Designing a minibinder against a BrnT family toxin

The binding site on this bacterial BrnT family toxin mixes lysines and arginines with a loop bearing acidic and aromatic side chains. A binder must fit this uneven surface while compensating any charged group it strips of water. The starting design is a 64-residue minibinder with three helices.

Target sequence: MEFEWDSLKDQGNIKKHGISFDDAMQVFNDIHAIIIPDDRFDYQEDRFIITGEIMGRIHVVAYCERENNITRIISARKATRREVKRYANS

Starting binder sequence: QTDEEDDISTFEGSIDNASDLISPEARQQLRKDFEKARRKAKNKKAFDAAFEEAMKALRELAAQ

Predicted complex (target, then binder):
């Protein structure tokens, strides 16, 4: 699995949410992660939300799949209390 | 963390996810409007209404 991202979005994500996309890649190593389609907006592409563990805490990472098995990371943040509960109950 | 803190986090995450669909200026105005509305909220019902209006506005901007 290969990853890509917009460097300006990564910098903004660090400033706003305290996590880099390089660290956010770790969520894909959580075998208990929950993946759902993100259809809340018409993005003109298929987007997904993965909820899983990064460095001991549950996070929510938005991504899409590109050609050649490349995963594009769009955003990452710590999970809310409600999202942690959903992860724990799945 | 409180329900209100969770909703603020949800709003910010949703703006980030929709950022390609909405101009930087419109995103900033939406943030300002939500901040103003939630500061006026004196109880949970008023806060929930402010949050719902902010999310509605976000969806409308993203659909343009």
């Amino acid at each position: 699995m290969e990853f890509e991202w917009d460097s300006l979005k990564d910098q903004g994500n660090i400033k706003k949410h305290g996590i880099s996309f390089d660290d956010a890649m770790q969520v894909f190593n959580d075998i208990h992660a929950i993946i759902i389609p993100d259809d809340r907006f018409d993005y003109q592409e298929d987007r997904f939300i993965i909820t899983g563990e990064i460095m001991g805490r549950i996070h929510v990472v938005a991504y899409c799949e590109r050609e050649n098995n490349i995963t594009r990371i769009i955003s990452a943040r710590k999970a809310t209390r409600r999202e942690v509960k959903r992860y724990a109950n799945s | 963390q409180t329900d209100e803190e969770d909703d603020i986090s949800t709003f910010e995450g949703s703006i980030d996810n929709a950022s390609d669909l909405i101009s930087p200026e419109a995103r900033q105005q939406l943030r300002k409007d939500f901040e103003k509305a939630r500061r006026k909220a004196k109880n949970k019902k008023a806060f929930d209404a402010a949050f719902e209006e902010a999310m509605k506005a976000l969806r409308e901007l993203a659909a343009q």

All structures and binding effects here are model predictions, so experiments might show something different.

At the start, binder helix 1 makes most of the contacts. Its D3, D6 and D7 meet target R81 and R82, its E12 and D16 pair with target K16, and its D20 pairs with target K9 and R47. Binder S14, A18, L58 and A62 surround target F41. Each mutant is built on and compared with the working design, the best so far.

What happens when the binder changes from T to D at position 2, D to E at 6, D to L at 7 and D to K at 16?

Result: These mutations are predicted to impair binding greatly. Binder D6 and D7 originally form salt bridges to target R82, and binder D16 engages target K16 and H17. The mutant cannot be placed reliably. Setting a lysine against target K16 plausibly causes repulsion, but no single mutation can be blamed.

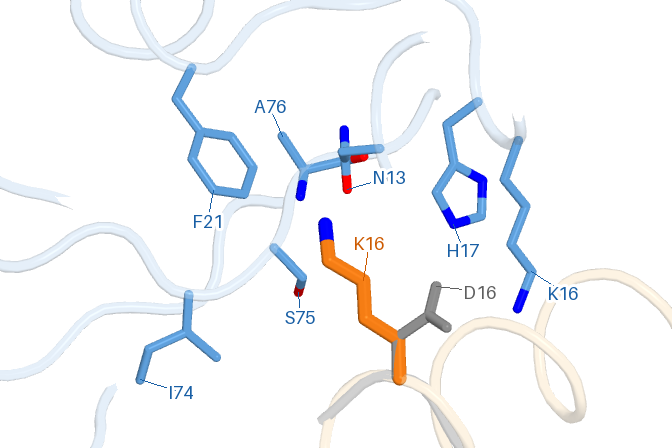
D to K at position 16, overlaid on the earlier pose near target N13, K16 and H17, with the old side chain gray, the new one orange and target residues blue. Here and below, any dashes link polar atoms that lie close in one sampled model; the text goes by what most predictions agree on, which may be fewer bonds.

How does the binder fare with D to N at position 6 and S to M at 19?

Result: The pair is predicted to impair binding. Binder D6 forms salt bridges with target R81 and R82, whereas binder S19 only grazes target K9. No dependable pose emerges, so the lost charge is a likely cause but an unproven one.

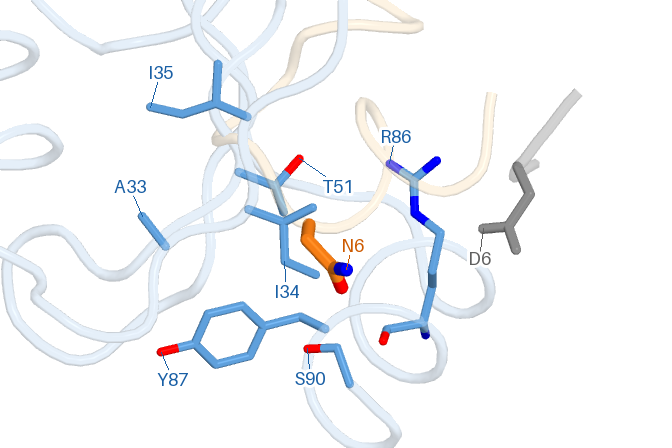
D to N at position 6, overlaid on the earlier pose, with target I34, I35, R86 and Y87.

What follows from S to A at position 9, S to P at 14, D to N at 16 and R to E at 31?

Result: Together they are predicted to impair binding. Replacing binder R31 removes a positive charge near target K16, but neutralizing binder D16 gives up a salt bridge to that same lysine. Proline may also distort helix 1 beside target F41. The new contacts are too uncertain to separate these effects.

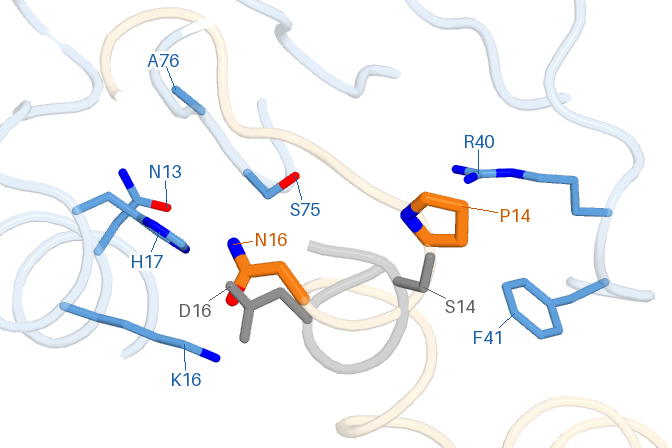
D to N at position 16 and S to P at 14, overlaid on the earlier pose near target K16, H17, R40 and F41.

What does L to R at position 58 do?

Result: On its own, this mutation is predicted to impair binding. Binder L58, on helix 3, rests against target F41. Although the mutant has no trustworthy pose, a charged side chain probably suits that ring less well than a hydrophobic one.

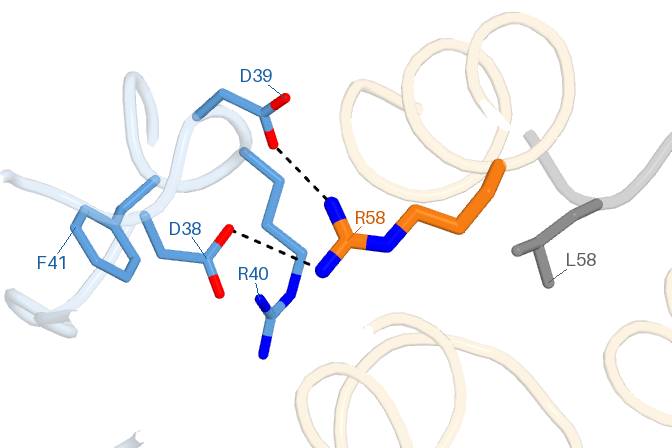
L to R at position 58, near target D38, D39, R40 and F41.

What is the effect of S to G at position 14, D to A at 16, L to P at 21 and R to K at 59?

Result: The set is predicted to impair binding severely. Alanine cannot keep the polar bonds from binder D16 to target K16 and H17. Glycine and proline may also weaken helix 1 where it meets target F41 and Y43, though the mutant's placement is unresolved.

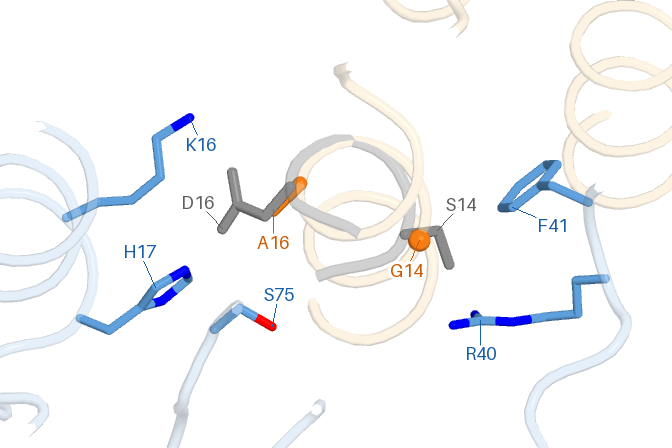
D to A at position 16 and S to G at 14, near target K16, H17, R40 and F41.

How does S to E at position 19 affect the binder?

Result: Predicted binding is essentially unchanged, and the mutation is not kept. Both side chains only brush target K9, so the added acid apparently finds no useful partner.

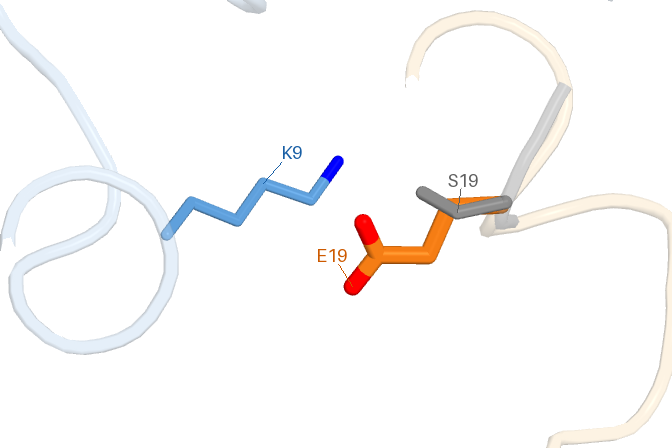
S to E at position 19, beside target K9.

What comes of S to T at position 14 with R to G at 59?

Result: This pair is predicted to improve binding, and the mutant becomes the working design. Binder T14 stays against target F41 and adds a hydrogen bond to target R40, while position 59 remains marginal. Binder L21 also gains contact with F41, although binder D6 and D7 lose their salt bridges to target R82. The contacts suggest a role for threonine, but neither mutation is tested alone.

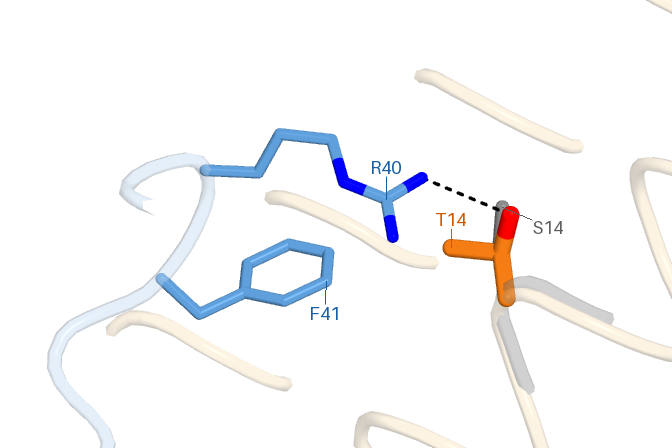
S to T at position 14, beside target R40 and F41.

What happens with A to V at position 63?

Result: Valine is predicted to impair binding and is dropped. Neither residue, near the end of binder helix 3, makes a lasting contact with the target, so the contacts do not explain this outcome.

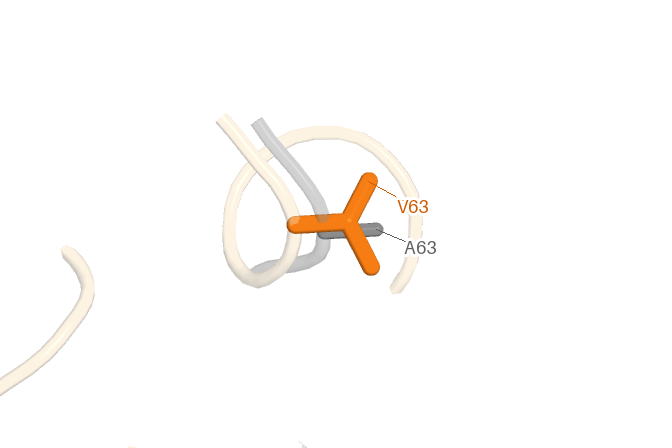
A to V at position 63, with no target residue close enough to draw.

How does the binder respond to T to S at position 2?

Result: Binding is predicted to stay about level, and threonine remains. In the working design, the backbone of binder T2 hydrogen-bonds to target R81. Serine hardly reaches that arginine, suggesting that this bond from the terminal loop contributes little.

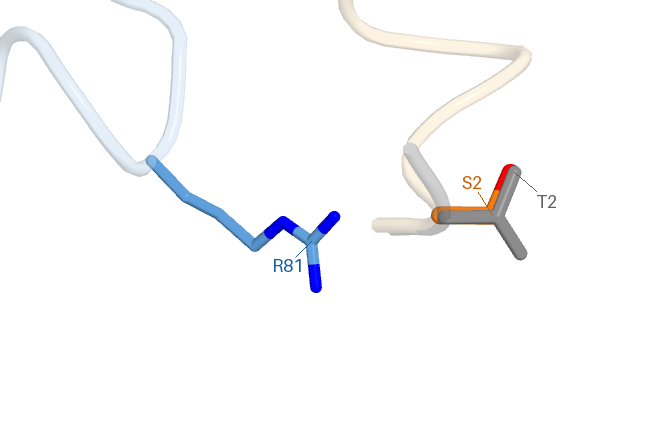
T to S at position 2, beside target R81.

What do R to K at position 31 and L to R at 58 do together?

Result: They are predicted to impair binding sharply. Lysine retains the positive charge that lies near target K16, and arginine again replaces a leucine touching target F41. No reliable pose is found. Arginine at 58 is unfavorable alone, but the larger drop could reflect the lysine or the changed working design.

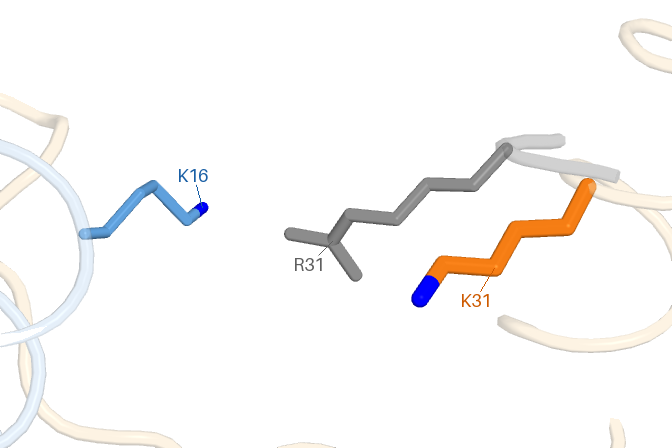
R to K at position 31, overlaid on the earlier pose beside target K16.

What follows from T to S at position 2, D to Y at 16, A to L at 18 and L to E at 58?

Result: This combination is predicted to impair binding greatly. It removes the acid facing target K16 and alters two neighbors of target F41, adding bulk at binder position 18 and charge at 58. Any of these could matter, and the mutant's contacts cannot be established.

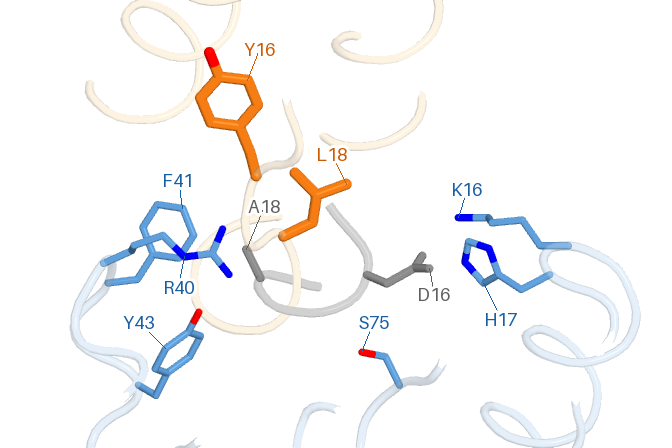
D to Y at position 16 and A to L at 18, overlaid on the earlier pose near target K16, H17, F41 and Y43.

What is the effect of A to G at position 18?

Result: Glycine is predicted to improve binding and joins the working design. Binder A18 presses against target F41, whereas glycine scarcely meets it. Binder T14 also trades its hydrogen bond with target R40 for packing against that residue. Glycine usually costs helix stability, but removing the methyl group may let the target loop settle more comfortably.

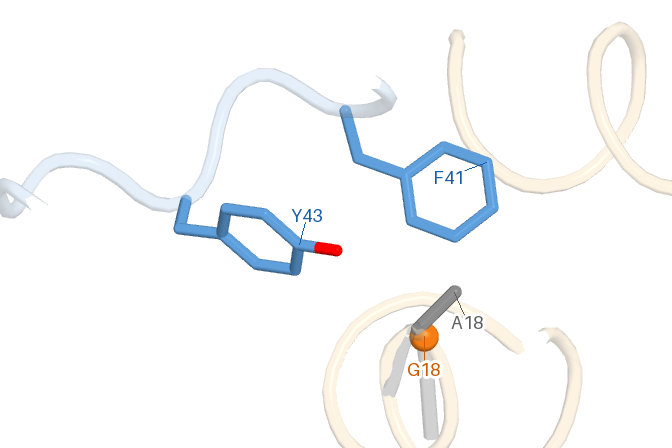
A to G at position 18, beside target F41 and Y43.

How does the binder fare with S to E at position 9, D to E at 16, N to D at 17 and G to R at 59?

Result: The four mutations are predicted to improve binding, and all are carried forward. Binder D17 keeps asparagine's hydrogen bonds to target R47 and S75 and gains packing and a salt bridge with target R40, despite lying near the acidic target D38. Binder E9 now rests on target T80, and binder E16 preserves the polar bonds to target K16 and H17. The restored binder R59 makes only glancing contact. Better charge pairing is a plausible explanation, but the credit belongs to the group.

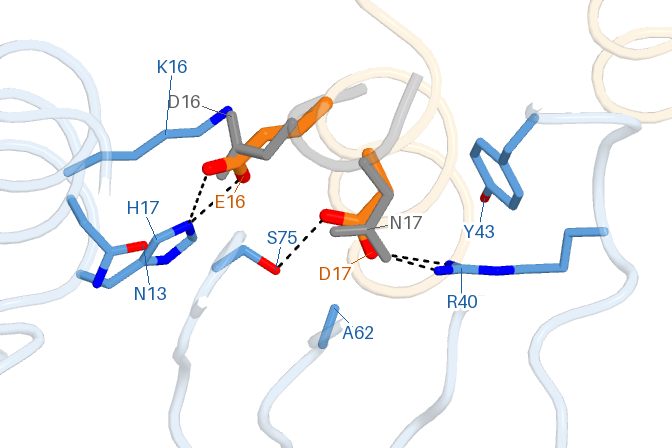
N to D at position 17 and D to E at 16, near target K16, H17, R40 and S75.

What comes of D to Q at position 17 with R to N at 59?

Result: These changes are predicted to impair binding severely. Glutamine is longer than binder D17 and cannot form its salt bridge to target R40. Because binder R59 is peripheral, position 17 is the likelier cause, though there is no dependable pose to check.

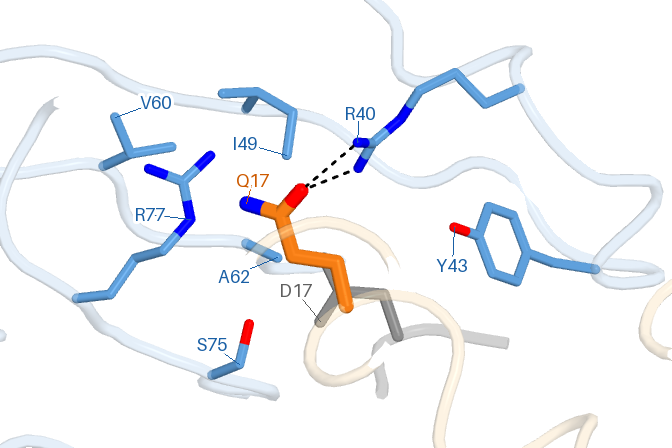
D to Q at position 17, near target R40, Y43, S75 and R77.

What does D to L at position 7 do?

Result: Leucine is predicted to impair binding. In the current working design, binder D7 again has a salt bridge to target R82, which leucine only skims. Binder D3 picks up a bridge to R82, but binder D6 loses its bridge to target R81, and binder K44 brings a positive charge near R82. The acid may help organize this whole cluster.

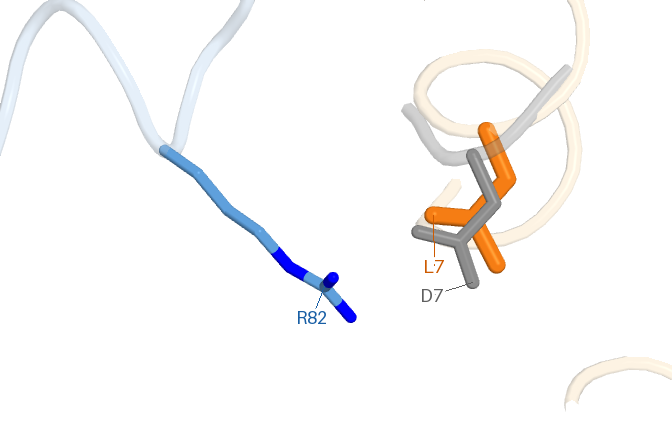
D to L at position 7, beside target R82.

What happens with D to E at position 17?

Result: Despite conserving charge, the mutation is predicted to impair binding greatly. Binder E17 keeps the salt bridge to target R40 and adds one to target R77, but loses the hydrogen bond to target S75. Binder E16 also loses its bond to target H17. The extra methylene probably disturbs a close polar fit that new salt bridges cannot replace.

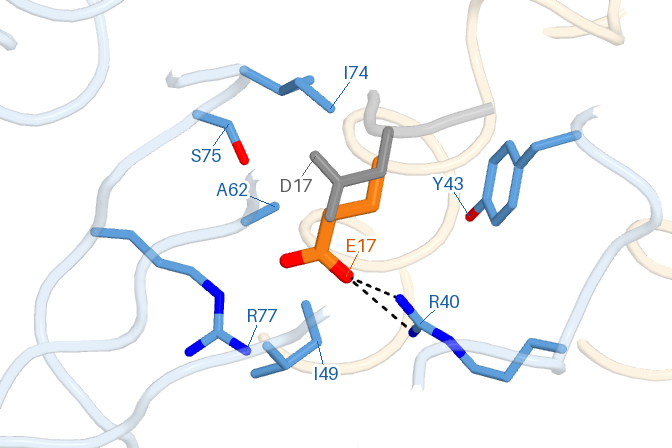
D to E at position 17, near target R40, Y43, S75 and R77.

The best design overall carries S to E at position 9, S to T at 14, D to E at 16, N to D at 17 and A to G at 18, with position 59 back to arginine. It is predicted to bind far better than the starting design, and its interface is modelled with confidence.

Final binder sequence: QTDEEDDIETFEGTIEDGSDLISPEARQQLRKDFEKARRKAKNKKAFDAAFEEAMKALRELAAQ

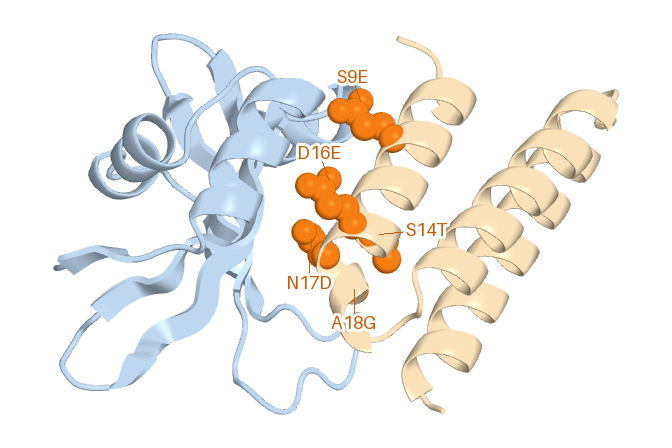
The final complex, with the target pale blue, the binder pale orange and side chains that differ from the start as orange spheres.

For this target, the predictions favor a binder whose first helix places acids precisely. Binder D3, D6 and D7 serve target R81 and R82, binder E12 and E16 serve target K16, and binder D20 serves target K9. At binder position 17, they favor the short aspartate, which reaches both target R40 and S75. Around target F41 and Y43, the favored binder has threonine at 14, tiny glycine at 18, and hydrophobic L21, L58 and A62.

Single mutants argue against leucine at binder position 7, glutamate at 17, arginine at 58 and valine at 63. With less certainty, the combined mutants argue against proline in helix 1 and against giving up the negative charge at positions 6 and 16.